# Residue replacements in a minibinder against a Prauserella DUF1795 protein

The target was a DUF1795 domain-containing protein from Prauserella.

Target sequence: MTMLPVPIEFTLPDGWRSVPPARAGAPDVEFLAVHPGSSAGFTATIAVTGRVREDGAGLDELADESTRRLAEQAVAVKIGRRERAGDETSGSLTQALGLRVRTGGELTDLAQLRTFLTVAERTGSGRLLVVDVVLTATPAQLAQLIADFHAFVGGIRPDLSRPRRRPAPSRPPWPRLPPHSPPGRPGRHRREP

Starting binder: MSKFERYVKQYRKLIKKVKNDKKKRAALKRMLRLLQEAEENGDDEELEILFAYFVIFILYFMQ

Folding the sequences together gives this model.
């Protein structure tokens, strides 16, 4: 799996808190946030993953692949509506999913909204760079959090056309890890463990 | 059985299930250790985060 070559800029909505994705040790998740205030036995999450799509596959093919992979792990998967914006080389696709997953020995019904943000590389090689953003919540939480998810996704600014640009006055895409280094201002674009 | 104990049981089952995948096994063992430490410390907020991590791992890394 290939990490995105450039940083992602975004702003967390109110009530969301970043958590260190590296602690899971296994996910190639670039950014992970939780929503503790809506918890009723399940803590909703937003996960951001970057990857390269080398064959120029379209957004529907990516969504189909991701659904197949989920079906290998979930007890049940129900495919919901797909919505597209923009075009296949610079647009997005959002898919709703229903899931049944065994958590703590019990079956838990979850919902996902998953958005693929596709960008073409500057070189025109046919390679696609994809930002994969997933909200995971219970169906009841989804109604509360859907506006947050859309605001978060709409605020993501992957700058894949210019590897270097003048640093924006906006915040970096992630805060510094708070328990280790509380610097006077956040100036870095990566998380530190 | 508490929620914590049910998760520990599921972690142990998954660790046996993926014994041939060193990365997945190591990650599950690390997450289980973190879960046990949070319980020992009475850190309920950390437990809830670790339960959320479990879901992320199951859906993305058990493939």

All structures and effects on binding described here were predicted computationally, not measured.

## 1. E45M and I56K

The binder's Glu45 formed a salt bridge with target Arg17, and its Ile56 lay against target Leu32 and Thr45. This mutant came out far behind the starting design in the prediction and could not be placed reliably on the target. Losing a charge pair and putting lysine into a hydrophobic contact were both plausible costs. The starting design remained the current lead.

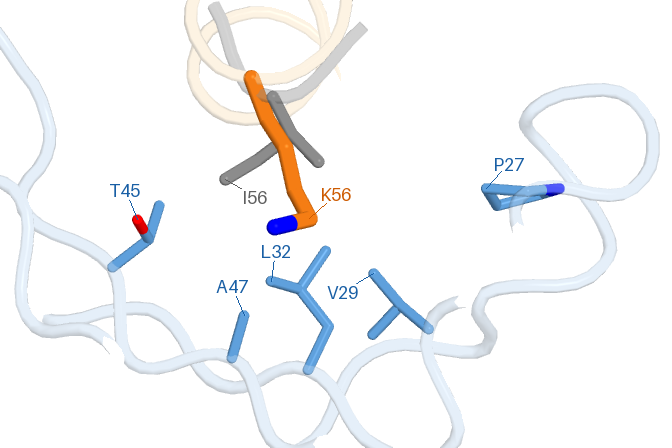
I56K near target Val29, Leu32 and Thr45, with the old side chain gray, the new one orange and target residues blue. In every panel, a dashed line is a polar contact in that particular model; a bond that most other predictions lack is treated as absent in the text.

## 2. K3H, M31W, F57W and Y60E

Binder Lys3 hydrogen-bonded to the target's Gly41 backbone, and Met31 touched target Ala24. Phe57 only grazed target Ala26, as Tyr60 did Arg114 and Val134. The prediction put this mutant far behind, with no dependable binding mode. The bulky tryptophans or the new charge may have fitted poorly, but their effects could not be separated.

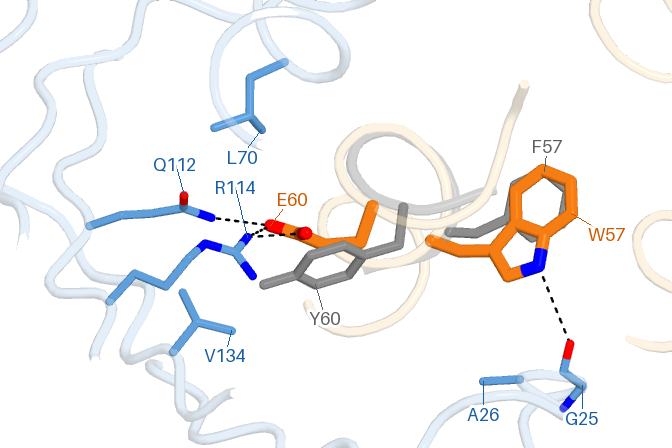
Y60E and F57W near target Gly25, Ala26, Arg114 and Val134.

## 3. R6S and F61L

Binder Arg6 paired with target Glu106, leaned on Gly104 and hydrogen-bonded to its backbone. Phe61 had no consistent partner. The pair came out far behind in the prediction, and its placement was uncertain. Serine lacks arginine's reach and charge, though the loss could not be assigned to either replacement.

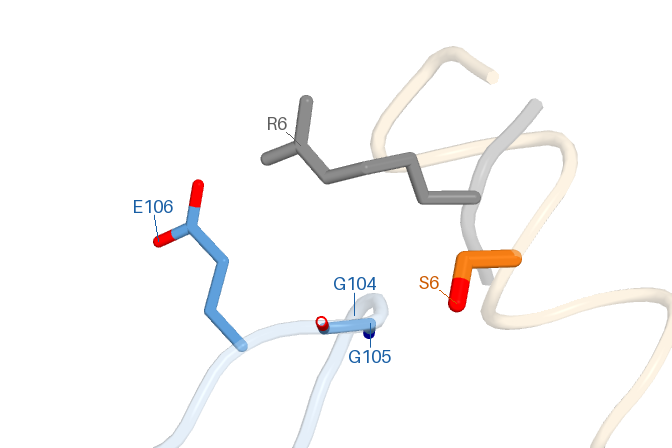
R6S beside target Gly104, Gly105 and Glu106.

## 4. L34I, E48D, V55L and F61L

On the binder, Leu34 brushed target Arg23, Glu48 brushed Thr43, Val55 rested against Phe42, and Phe61 had no regular contact. In the prediction, the mutant fell far behind the current lead. No trustworthy complex emerged to explain why such chemically mild replacements were so costly together.

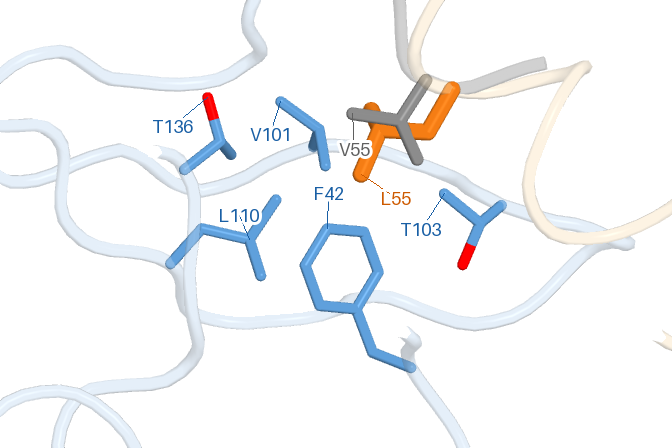
V55L among target Phe42, Val101 and Leu110.

## 5. F61Y

This replacement added a hydroxyl to binder Phe61, which had no stable contact with the target. It came out behind in the prediction. Tyr61 settled against target Gly25, Ala26 and Pro27, while binder Met62 lost target Gln73. In this background, engaging the loop may have pulled the binder's end away from its other partner.

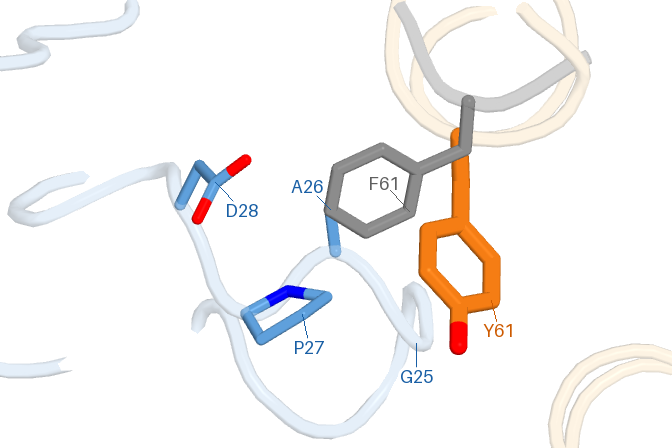
F61Y beside target Gly25, Ala26 and Pro27.

## 6. R6I, Y7M, A52V and L59M

Binder Arg6 engaged target Gly104 and Glu106, and Tyr7 covered Thr103 and Gly104. In the binder's third helix, Ala52 met target Thr43, and Leu59 met Leu70 and Leu99. This combination landed far behind in the prediction, without a credible docked position. Disturbing two helices' contacts at once may have been too much.

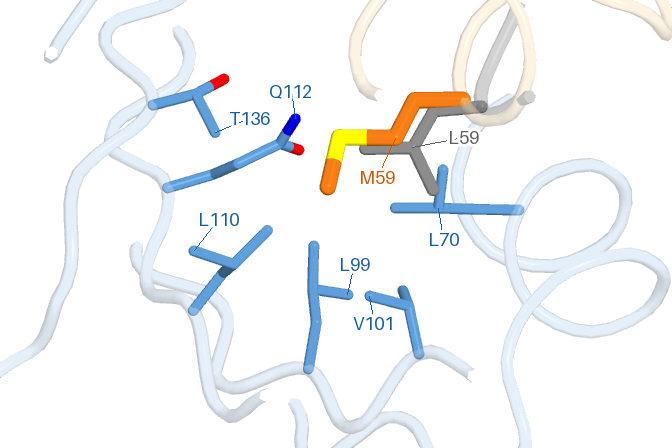
L59M near target Leu70, Leu99, Val101 and Leu110.

## 7. R6M, F61L, M62H and Q63D

Besides Arg6, with its Gly104 and Glu106 contacts, this mutant altered the binder's tail. There Phe61 was unpartnered, Met62 touched target Gln73, and Gln63 grazed target Arg69. It came out far behind in the prediction.

Met6 lay against target Gly104 and Gly105 without a salt bridge. Leu61 took over Gln73, His62 skimmed target Asp28, and Asp63 found no lasting partner. The rearranged tail or lost polar contacts may have contributed.

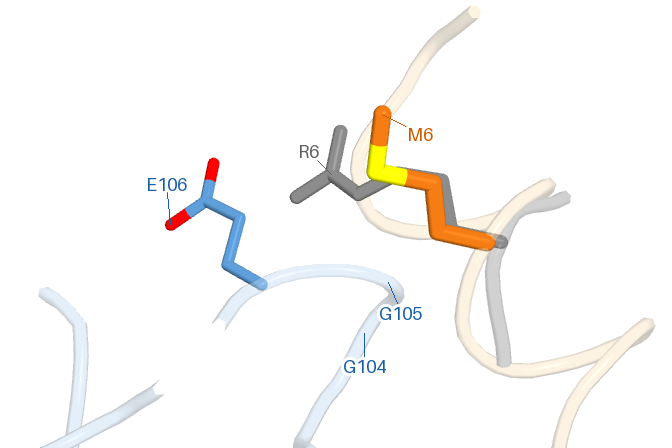
R6M next to target Gly104, Gly105 and Glu106.

## 8. A52G

Binder Ala52 held its methyl group against target Thr43. Removing it left the design far behind in the prediction. Gly52 made only faint contact with target Phe42 and Thr43, and binder Tyr53 lost its hydrogen bond to the target's Pro20 backbone. With the surrounding residues unchanged, glycine probably left a gap and loosened the helix.

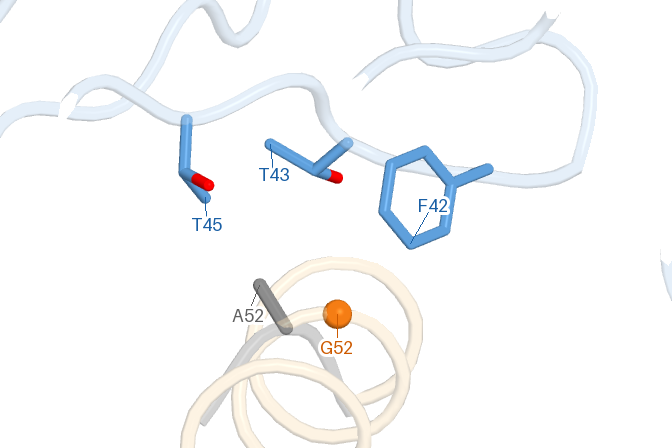
A52G facing target Phe42, Thr43 and Thr45.

## 9. R6F, Q10T, R30Q and V55I

Binder Arg6 engaged target Gly104 and Glu106, while Gln10 touched Thr103 and hydrogen-bonded to the backbone of Arg102, Gly104 and Gly105. Arg30 brushed target Gly25, and Val55 met Phe42. The mutant came out far behind in the prediction and had no well-defined placement. Threonine was probably too short to reproduce Gln10's hydrogen bonds, although it was not tested alone.

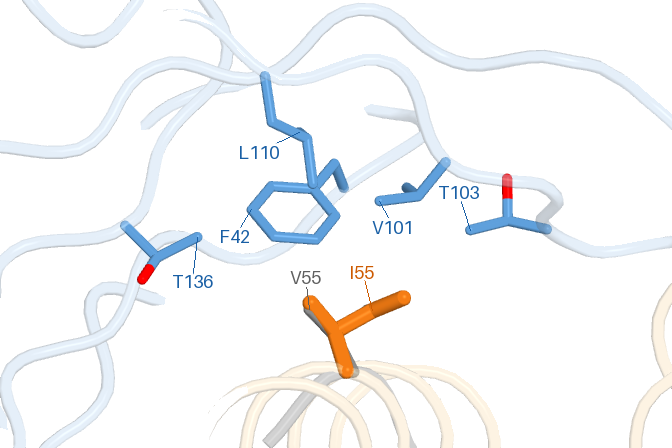
V55I near target Phe42, Thr103 and Leu110.

## 10. E48D

Binder Glu48, only lightly in contact with target Thr43, was shortened by one carbon. The mutant came out about level in the prediction and was not kept. Asp48 grazed target Ser39 and Thr43. Binder Leu34, Tyr60 and Phe61 gained contacts with target Arg23, Gln112 and Val29, respectively, to no net benefit. The acid's length apparently mattered little here.

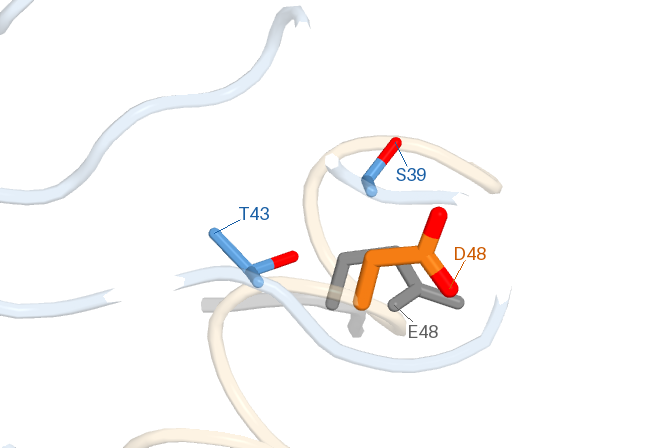
E48D near target Ser39 and Thr43.

## 11. A27V, L34E, V55I and F61Y

Binder Ala27 sat against target Gly25, Leu34 grazed Arg23, Val55 touched Phe42, and Phe61 lacked a steady partner. This mutant came out ahead in the prediction and became the current lead, with all four replacements carried forward.

Glu34 formed a salt bridge with target Arg23, and the larger Ile55 reached Leu110 as well as Phe42. Tyr61 met target Pro27, while Val27 only skimmed Gly25. The charge pair and fuller hydrophobic packing were plausible sources of the gain, but neither was isolated. F61Y had been unfavorable alone, so it was either offset or better suited to this background.

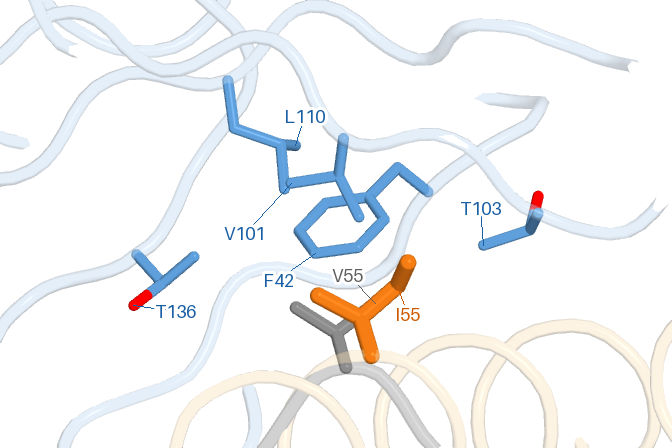
V55I with target Phe42, Val101 and Leu110.

## 12. Y53L

In the current lead, binder Tyr53 lay across target Val19, Arg23 and Ala24. The prediction placed the leucine mutant ahead, and it took over as the current lead.

Leu53 kept the same partners. Binder Arg6 and Tyr7 regained contacts with target Gly104 and Thr103, respectively, while Arg30 lost a hydrogen bond to the target's Arg23 backbone. A smaller hydrophobic side chain seemed sufficient for this patch and may have let the helices seat better.

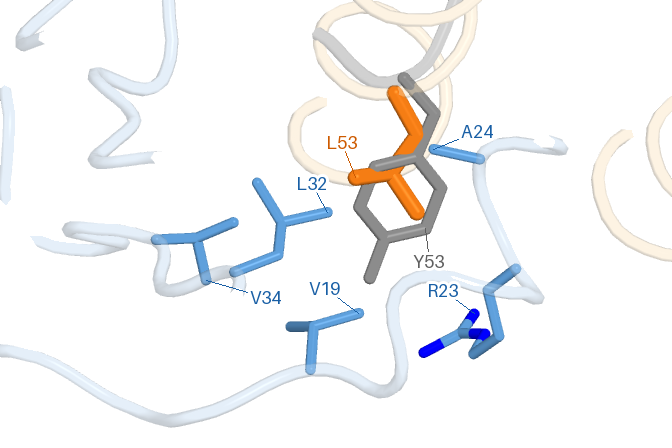
Y53L against target Val19, Arg23 and Ala24.

## 13. R6H

Binder Arg6 touched target Gly104 and Glu106, with a backbone hydrogen bond to the former and a salt bridge to the latter. Histidine came out roughly even in the prediction, so arginine stayed.

His6 lay against target Gly104 and Gly105, and binder Tyr60 gained target Leu70 and Gln112, though other packing was lost. The salt bridge appeared dispensable here, which cautioned against blaming earlier losses on Arg6 replacements alone.

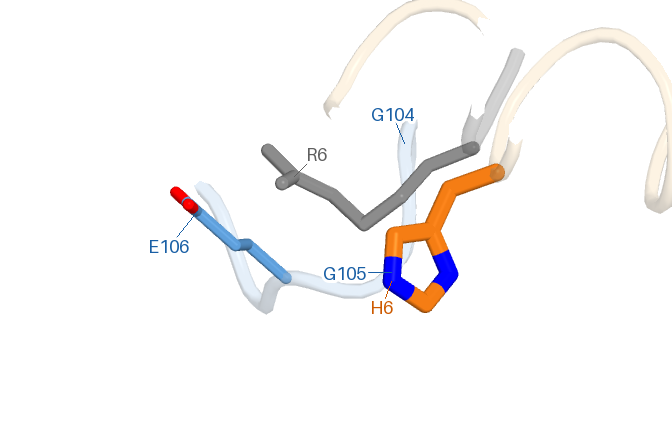
R6H alongside target Gly104, Gly105 and Glu106.

## 14. M31E and L50E

Binder Met31 rested on target Ala24, and Leu50 lightly touched target Arg23. The double mutant came out far behind the current lead in the prediction.

Both glutamates formed salt bridges with Arg23, but binder Glu34 lost its own, and Leu53 lost target Ala24. The acids probably competed for one arginine while stripping away hydrophobic surface that supported the interface or the binder's fold.

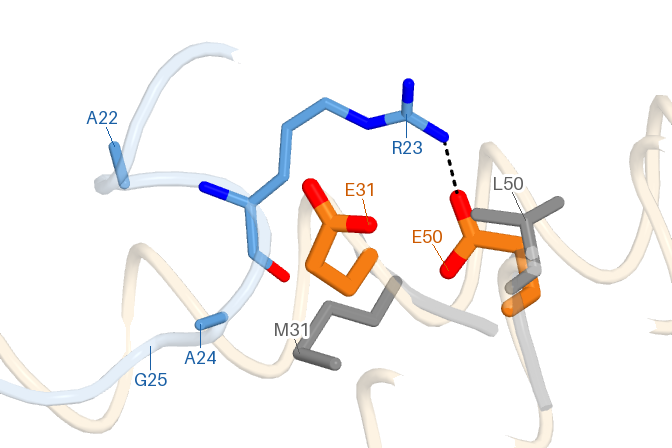
M31E and L50E around target Arg23 and Ala24.

## 15. A52G and L59F

Binder Ala52 now touched target Phe42 and Thr43, and Leu59 lay against Leu70 and Leu99. Together the replacements came out ahead in the prediction, and both passed into the current lead.

The binder shifted. Phe59 contacted target Leu70, Leu99, Val101 and Leu110, while Gly52 skimmed Val34, Thr43 and Thr45. Binder Lys3 gained contacts along target Gly41 to Thr43, and Arg6 let go of Gly104. The ring probably filled the hydrophobic pocket better, with glycine perhaps making room for the shift. A52G alone had been very costly in the starting design, but L59F was never tested separately, so their shares remained unknown.

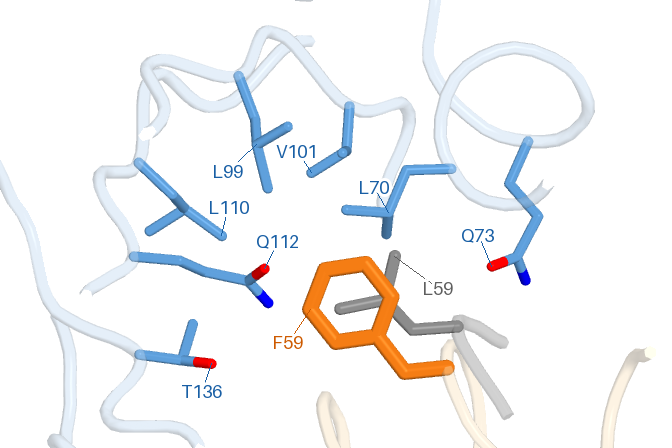
L59F among target Leu70, Leu99, Val101 and Leu110.

## 16. K3Q and Y7V

Binder Lys3 lay along target Gly41 and Phe42, hydrogen-bonding to Thr43 and the Ser39 backbone. Tyr7 lightly brushed the same loop. In the prediction this mutant came out behind, leaving the current lead unchanged.

Gln3 held only target Gly41, through packing and a backbone hydrogen bond, and Val7 had no persistent contact. Binder Phe54 also lost target Thr103. The smaller side chains likely covered the loop less well.

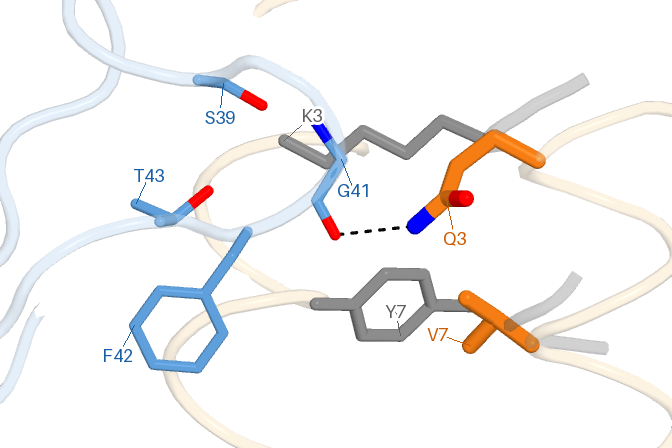
K3Q and Y7V near target Ser39, Gly41, Phe42 and Thr43.

## 17. K3Y

Here binder Lys3, with its contacts to target Ser39, Gly41, Phe42 and Thr43, was replaced alone. Tyrosine came out ahead in the prediction and was kept.

Tyr3 gave up lysine's hydrogen bonds and lay against target Ala40 and Gly41. Binder Tyr7 gained a hydrogen bond to the Gly41 backbone, and Gln10 and Leu14 met target Gly104. A flat ring probably suited a stretch of loop where small residues left the backbone exposed.

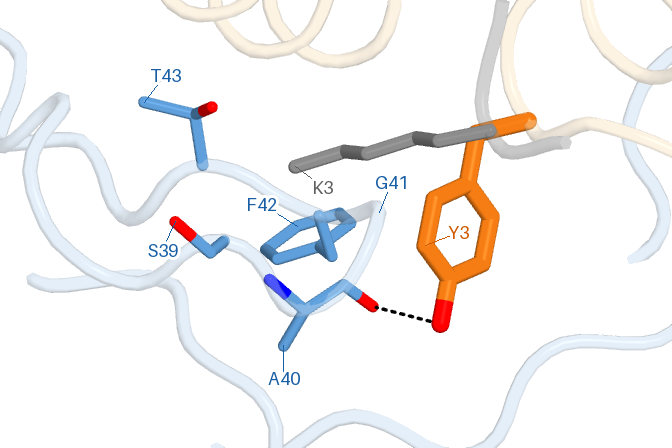
K3Y beside target Ser39, Ala40, Gly41 and Thr43.

## What the predictions favored

The best design was mutant 17, carrying K3Y, A27V, L34E, A52G, Y53L, V55I, L59F and F61Y. It came out far ahead of the start, with a confidently modelled interface.

Final binder: MSYFERYVKQYRKLIKKVKNDKKKRAVLKRMLRELQEAEENGDDEELEILFGLFIIFIFYYMQ

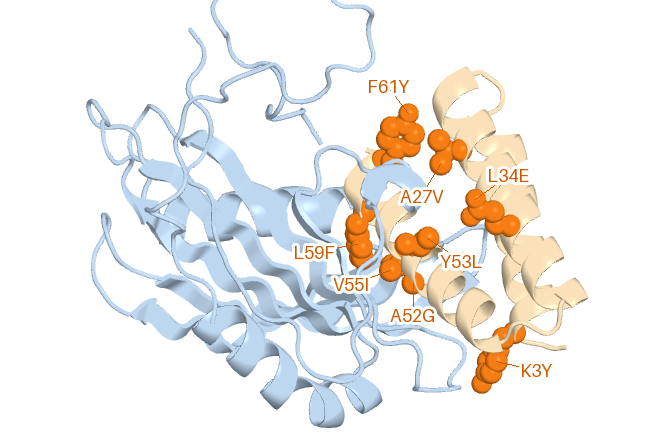
The final complex, with the target pale blue, the binder pale orange and side chains that differ from the start shown as orange spheres.

The predictions favored a hydrophobic face on the binder's third helix. It placed Phe59 among target Leu70, Leu99, Val101 and Leu110, Ile55 against Phe42 and Leu110, and Ile56 against Ala24, Leu32 and Thr45. Leucine was preferred to tyrosine at binder position 53, opposite target Val19, Arg23 and Ala24.

Around that face, the favored design set acids against target arginines: binder Glu34 and Glu46 at Arg23, and Glu45 at Arg17. The target's glycine-containing loops suited an aromatic ring at binder position 3, by Ala40 and Gly41, and accommodated a long polar Gln10 at Thr103 and Gly104. Binder position 6 tolerated arginine or histidine.

The predictions argued against trading binder Met31 and Leu50 for more acids around target Arg23, and against shrinking binder positions 3 and 7 together. Lysine at binder position 56 also looked risky, although it was never tested alone. Gly52 and Tyr61 appeared in favored designs only alongside other replacements, and neither looked safe to copy by itself.